# Nanobody design against a helix-turn-helix DNA binding domain protein

Target, a helix-turn-helix DNA binding domain protein: MTTDDIAIAVEIPEVYDGVSAYLLKDGTWRNRWHNTDFDRRYGLTQDWIDQNGDTFRETNRDLLDGGEHG

Starting nanobody, numbered sequentially along the chain: QVQLQESGGGLVQAGGSLRLSCTTSGFTFLPNIESWFRQAPGEEREFVGEIYGANGVTRYADSVKGRFTISRDNAKNTFYLQMNSLKTEDTAVYYCARGVRVIIGGNRTTRYGPWGQGTQVTVSS

In silico complex, binder last:
């Protein structure tokens, strides 16, 4: 993943004071944190993505590759 | 998924008070930005204020500072705009929205949405 792949970097304040998730231009989500034992930042971020990710992608589709001409 | 519904608008005398409510439906796991905007006839929609993060940091437009207060009740999936010392200039349709703090093209900003349908507040002299 490079900076050019990122459409939107997302802050989730309960997780971290800074970016925790990325919505890529191809519409896929990337969790900033690694899925390691007891890393609550990964789990909280993944929970946010699982619950909000589809709605957020839909709302911001104009910024994704599929929305380039729109 | 997430839907917002404003309530509490109406007619109030200048100097009076009114509390607006915004009830969210649909599931949200983590705190987001909860915000209020307003639109007077013939004007663009303007930011009123918002509440951000688990610690509930607020910010307000200069025109309402000291008179308006945002709060939330997560148990009721509701956030509020308490409006005191109302002026005729506060007459507008008030909209609630949720937002997410993001970085787009290196710029830190807020993406607002979904939005409520609006509630009318009319302040008479």
């Amino acid at each position: 993943m490079t900076t050019d792949d990122i459409a939107i970097a997302v802050e989730i304040p309960e997780v971290y004071d800074g970016v925790s998730a990325y919505l890529l231009k191809d519409g896929t989500w990337r969790n900033r944190w690694h899925n390691t034992d007891f890393d609550r930042r990964y789990g909280l971020t993944q929970d946010w993505i699982d619950q909000n990710g589809d709605t957020f992608r839909e709302t911001n589709r104009d910024l994704l590759d599929g929305g380039e001409h729109g | 998924q997430v839907q917002l519904q404003e309530s509490g608008g109406g007619l109030v005398q200048a100097g009076g008070s009114l509390r607006l409510s915004c009830t969210t439906s649909g599931f949200t796991f983590l705190p987001n930005i909860e915000s209020w905007f307003r639109q007077a006839p013939g004007e663009e929609r303007e930011f009123v204020g918002e509440i951000y993060g688990a610690n509930g940091v607020t910010r307000y437009a200069d025109s309402v500072k000291g008179r308006f207060t945002i709060s939330r009740d997560n148990a009721k999936n509701t956030f509020y705009l308490q409006m005191n010392s109302l002026k005729t200039e506060d007459t507008a349709v008030y909209y609630c929205a949720r937002g997410v703090r993001v970085i787009i093209g290196g710029n830190r900003t807020t993406r607002y949405g979904p939005w409520g349908q609006g509630t009318q507040v009319t302040v008479s002299s």

All structures and outcomes here are computed predictions, with no experiment to confirm them.

## CDR3 and its neighbours on the target

Round 1 makes the replacement G105M in the binder's CDR3, where Gly105 has no steady contact with the target. The variant ranks worse than the starting nanobody, which remains the working design. No reliable pose emerges, so contacts cannot explain the result. The loop may need a backbone shape that glycine adopts more easily than methionine.

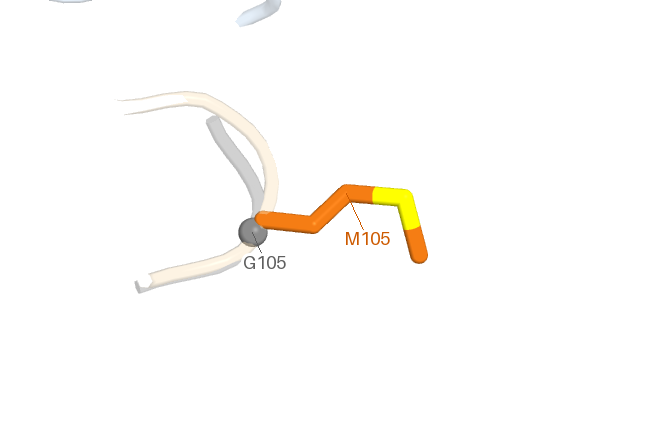
The G105M site, with no target residue near enough to draw; close-ups show the old side chain in gray, the new one in orange and target residues in blue. Throughout, dashed lines are the polar contacts of just the one model drawn; the text counts only contacts that most of the models share.

Round 2 tries V102Y + R111N. The binder's Val102 rests against target Ile8, Val10 and Phe56, while its Arg111 forms a hydrogen bond to target Asn60 and a salt bridge to Asp62. Predicted affinity is far lower, and neither replacement is kept. The complex cannot be modelled with confidence. Tyrosine may be too large for the hydrophobic site, and asparagine has no charge to pair with Asp62, but this round cannot separate the two effects.

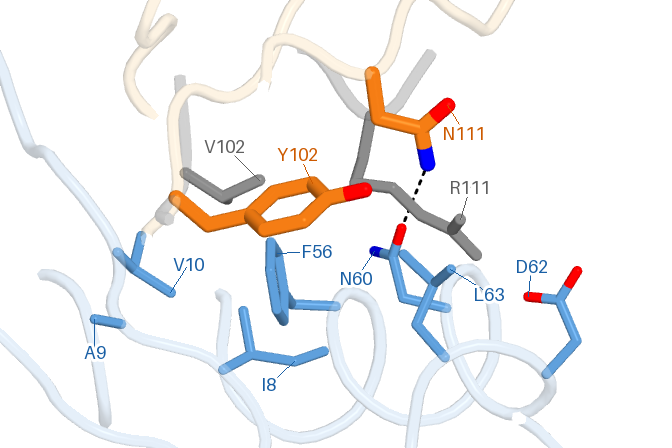
V102Y + R111N, with target residues including Ile8, Val10, Phe56, Asn60 and Asp62.

## CDR2 and CDR1

Round 3 introduces V57Y in CDR2, at a valine that makes no lasting contact with the target. The variant ranks about the same, so the working design is unchanged. Tyr57 does not engage the target either, which probably explains the indifference. Binder Phe29 loses its contact with target Gln51, and binder Tyr52 its contact with target Pro13, at no evident cost.

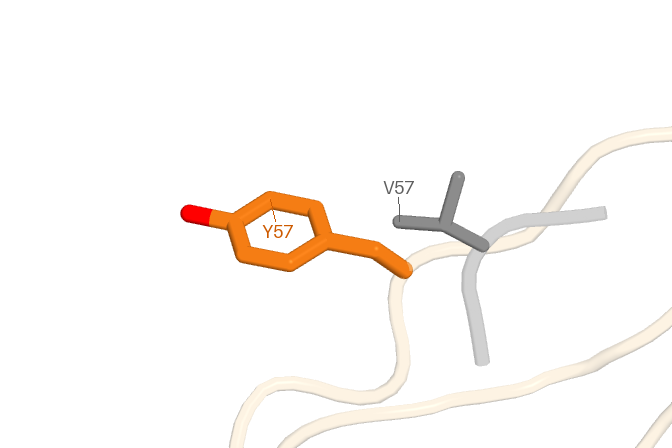
The V57Y site, with no target residue within drawing distance.

Round 4 tests L30S in CDR1, where Leu30 lies against the target's Ile12 and Glu14. The result is a better predicted binder and becomes the working design. Ser30 only grazes Glu14, but the contacts around it change. Binder Thr28 now touches and hydrogen-bonds to target Gln51, while binder Phe27 and Phe29 let go of that residue. The gain probably comes from the loop settling differently, since serine itself offers the target little.

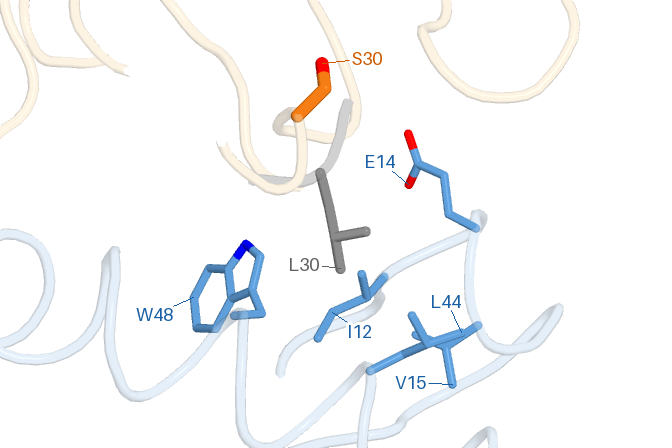
L30S beside target Ile12, Glu14, Val15, Leu44 and Trp48.

## CDR1 and CDR3 across the target's strand and helices

Round 5 makes V102L alone, changing the binder valine that sits between Ile8 and Val10 of the target's strand and Phe56 of a target helix. The modelled interaction gets much weaker, and valine stays. There is no trustworthy pose to inspect. Since leucine is also hydrophobic, the likely problem is shape: it reaches farther than valine and branches farther from the backbone.

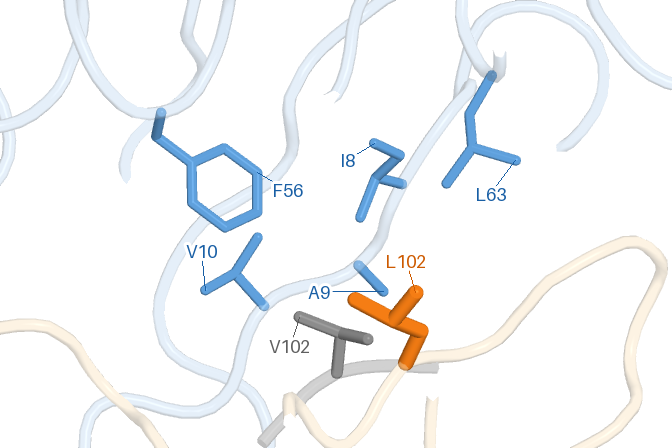
V102L among target Ile8, Ala9, Val10, Phe56 and Leu63.

Round 6 introduces F29K. In the working design, Phe29 now lies against target Glu14, Leu44 and Trp48. This variant ranks worse and is dropped. Lys29 merely brushes target Gln51, and binder Thr28 loses its hydrogen bond to that residue. Although the target is acidic, the lysine finds no salt bridge, and it is probably a poor substitute for an aromatic ring next to leucine and tryptophan.

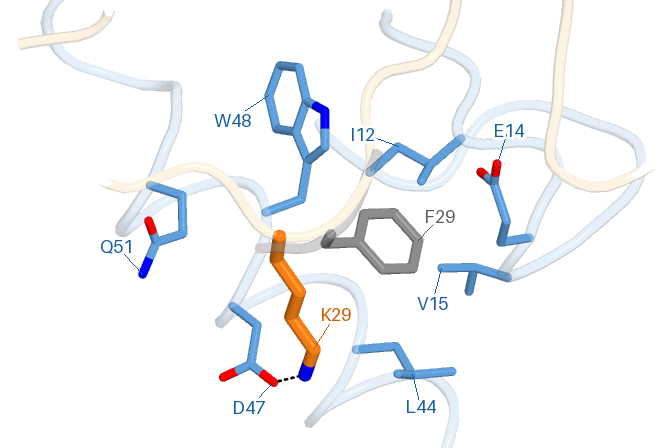
F29K, with target residues including Glu14, Leu44, Trp48 and Gln51.

Round 7 combines N32L + R101K. Binder Asn32 hydrogen-bonds to the backbone of target Glu11 and touches Pro13, while binder Arg101 pairs with Glu11 backbone to backbone. The combination is a far poorer predicted binder and is discarded. Lys101 keeps the backbone bond and rests against Glu11. Leu32 contacts target Ile12 and Pro13 but has no side-chain group for hydrogen bonding, and binder Thr28 comes away from target Gln51. The lost polar contacts may be responsible, although neither replacement is tested alone.

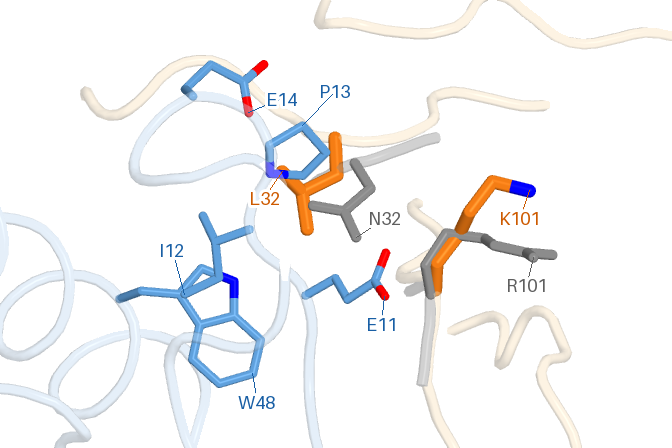
N32L + R101K near target Glu11, Ile12, Pro13, Glu14 and Trp48.

In round 8 the replacements are V102L + I104S. Both original binder residues touch target Ile8, and Val102 also meets target Val10 and Phe56. Predicted affinity is much lower, so the pair is not carried forward. The binder's placement is uncertain. Serine could remove useful hydrophobic cover from Ile8, but V102L alone already causes a large loss, leaving the effect of I104S unknown.

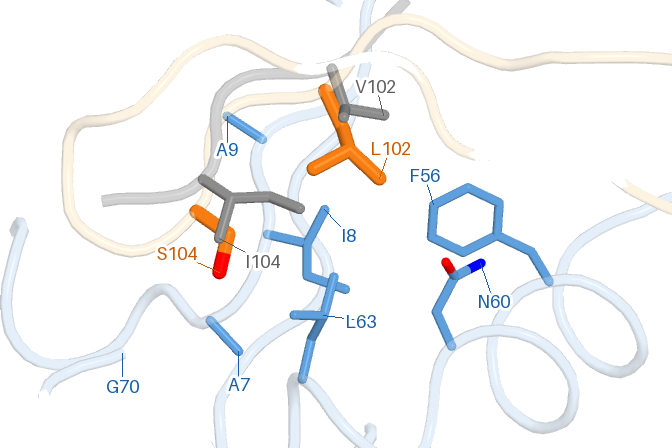
V102L + I104S, with target residues including Ala7, Ile8, Ala9, Phe56 and Leu63.

Round 9 makes T28I, at the CDR1 threonine that leans on target Gln51 and hydrogen-bonds to it. The design ranks far worse, and threonine is retained. Ile28 hardly reaches Gln51, and binder Phe27 moves back against that residue. Isoleucine branches as threonine does but is larger and lacks the hydroxyl, which suggests that a small polar side chain helps hold this loop arrangement.

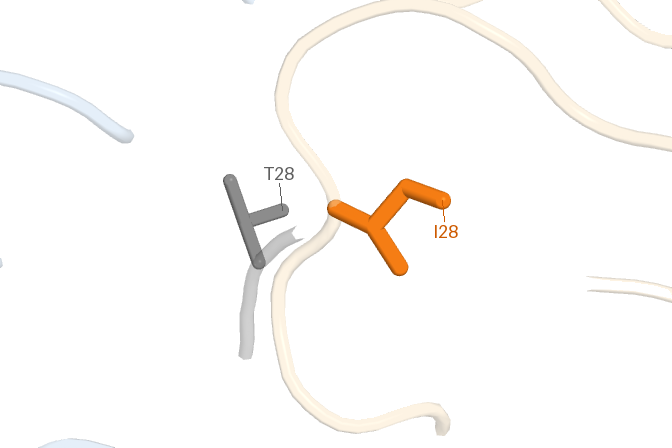
T28I, with the old binder laid onto the new pose and no target residue close enough to draw.

Round 10 pairs V102L + N107R. Binder Val102 occupies the site formed by target Ile8, Val10 and Phe56, whereas binder Asn107 has no consistent partner on the target. The modelled interaction becomes far weaker, and the working design stands. No dependable pose is found. The leucine is probably enough to account for the loss, and an added positive charge at position 107 does not rescue it.

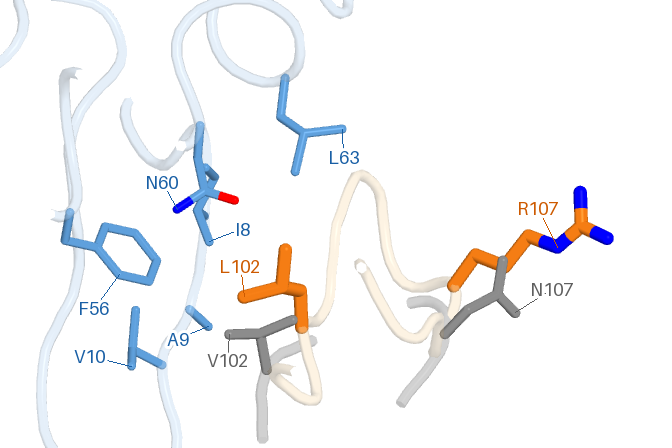
V102L + N107R, with target residues including Ile8, Val10, Phe56 and Asn60.

Round 11 tries T28L, again changing the binder threonine that touches and hydrogen-bonds to target Gln51. Predicted affinity is lower, and the replacement is set aside. Leu28 makes only glancing contact with Gln51, and binder Asn32 loses its bond to the backbone of target Glu11. As with isoleucine, added hydrophobic bulk seems unable to stand in for the hydroxyl.

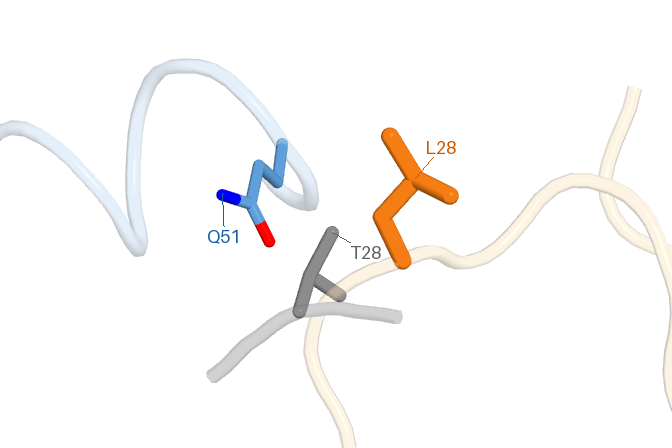
T28L next to target Gln51.

Round 12 tests F29H, exchanging the binder ring that lies against target Glu14, Leu44 and Trp48. This gives a poorer predicted binder, so Phe29 remains. His29 has no stable target contact. Binder Ser30 gains a hydrogen bond to target Glu14, but binder Thr28 loses its hold on target Gln51. Together with F29K, this suggests that the surface around Leu44 and Trp48 prefers a large hydrophobic partner.

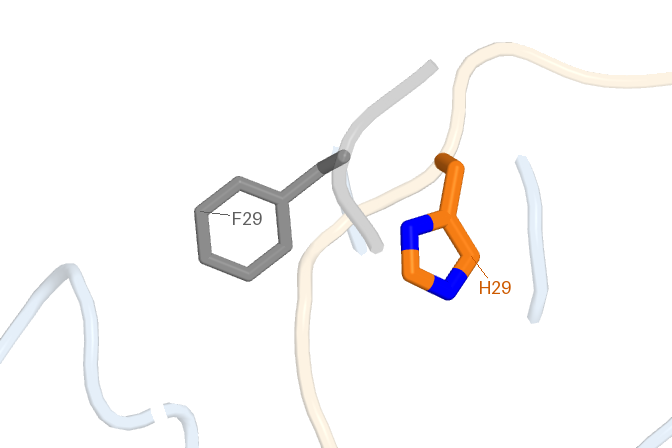
F29H, with the old binder superposed on the new pose and no target residue near enough to show.

## The surface around target Trp48

Round 13 makes V100F + G105M. Binder Val100 sits against target Trp48 and Phe56, and binder Gly105 has no regular contact. The pair ranks far worse and is not kept. Phe100 touches the same aromatic residues, and Met105 finds no steady partner. Binder Ile104 picks up target Leu63, while binder Asn32 loses its bond to the target's Glu11 backbone. The larger ring may crowd the site, but G105M is unfavorable on its own, so the loss cannot be assigned to V100F alone.

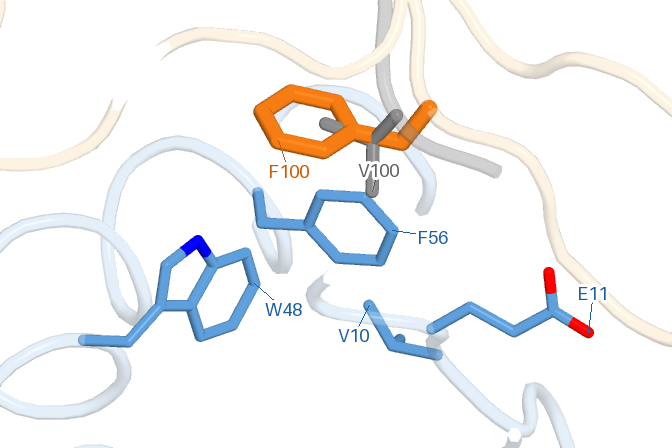
V100F with target Val10, Glu11, Trp48 and Phe56.

Round 14 introduces S30Y + P31G, at CDR1 residues that each only skim target Glu14. Predicted affinity is far higher, and this variant becomes the working design. Tyr30 lies against target Ile12, Glu14, Leu44 and Trp48 and hydrogen-bonds to the Leu44 backbone. The backbone of Gly31 forms hydrogen bonds with Glu14 and Trp48.

Nearby, binder Asn32 trades its bond to target Glu11 for one to Asn52, and the backbone of binder Ala54 bonds to target Glu14. Binder Phe29 leaves target Trp48, and binder Thr28 gives up its hydrogen bond to target Gln51. Tyrosine plausibly takes over the hydrophobic patch while glycine lets the backbone approach and supplies the amide hydrogen that proline lacks. The replacements arrive together, so the credit belongs to the pair.

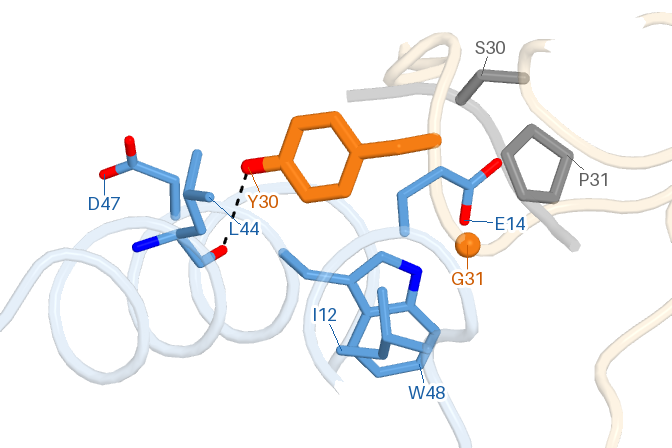
S30Y + P31G with target Ile12, Glu14, Leu44, Asp47 and Trp48.

Round 15 tests V100L, at the binder valine that contacts target Trp48 and Phe56. Against the new working design, the modelled interaction is much weaker, and Val100 stays. Leucine reaches the same residues, but the pose shifts. Binder Phe29, Tyr30 and Ile33 gain contacts with target Trp48, Tyr42 and Pro13, respectively, while binder Val2 detaches from target Thr55 and binder Thr28 from target Gln51. The longer side chain appears to push the binder out of its preferred position.

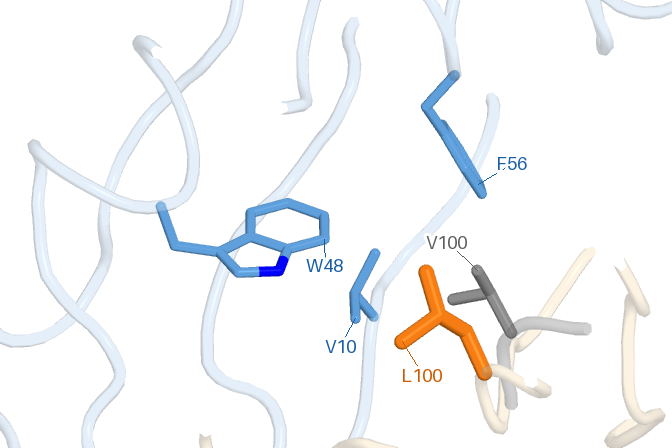
V100L beside target Val10, Trp48 and Phe56.

## CDR3 at target Glu11

Round 16 makes R108D. Binder Arg108 lies along target Glu11 and forms a salt bridge with it. The variant is a far poorer predicted binder, and arginine is kept. Asp108 places a negative charge close to Glu11, and binder Gln1 loses its hydrogen bond to target Thr55. Exchanging attraction for repulsion is the likely cause.

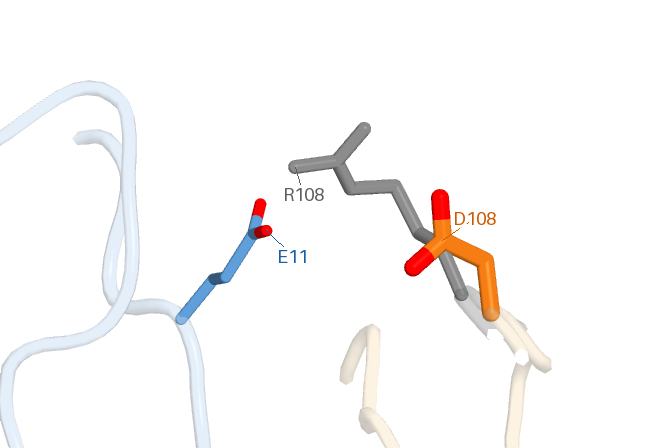
R108D next to target Glu11.

## The whole interface

The best design is the one from round 14. It differs from the starting nanobody by L30Y + P31G, ranks far better, and has a confidently predicted interface.

Its sequence: QVQLQESGGGLVQAGGSLRLSCTTSGFTFYGNIESWFRQAPGEEREFVGEIYGANGVTRYADSVKGRFTISRDNAKNTFYLQMNSLKTEDTAVYYCARGVRVIIGGNRTTRYGPWGQGTQVTVSS

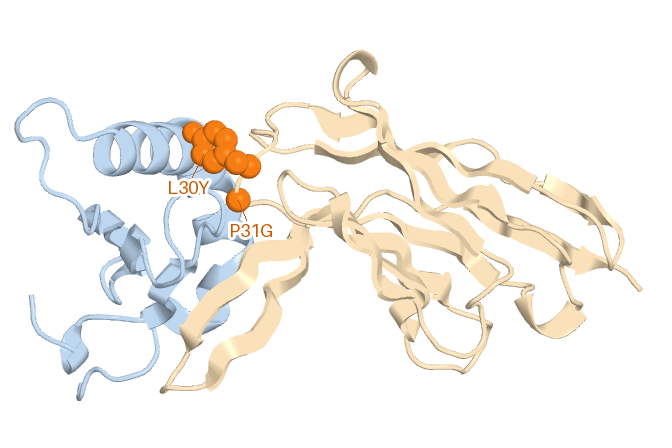
The whole final complex, with the target in pale blue, the binder in pale orange and the side chains that differ from the start as orange spheres.

The predictions favor a CDR3 that pairs with the target's strand, with the backbones of binder Arg101 and Ile103 bonded to target Glu11 and Ala9. Compact hydrophobic side chains lie alongside: binder Val100 on target Trp48 and Phe56, Val102 on target Ile8 and Phe56, and Ile104 on target Ile8. Positive charge is favored where it meets an acidic partner, most clearly at binder Arg108 opposite target Glu11. Binder Arg111 probably serves likewise at target Asp62, though it is never changed alone.

In CDR1, the predictions favor tyrosine at position 30 together with glycine at 31, giving aromatic cover to target Ile12, Leu44 and Trp48 and backbone hydrogen bonds to Glu14 and Trp48. Small polar residues appear to suit binder positions 28 and 32, both of which end up bonded to target Asn52. The binder's Gln1, Val2 and Pro114 complete the interface around target Thr55, although replacements there are untested.

The changes to avoid, according to the predictions, are side chains larger than valine at binder positions 100 and 102, aliphatic replacements at 28, methionine at 105 and negative charge at 108. Polar replacements at 29 are also disfavored, at least while that residue is the one covering target Leu44 and Trp48.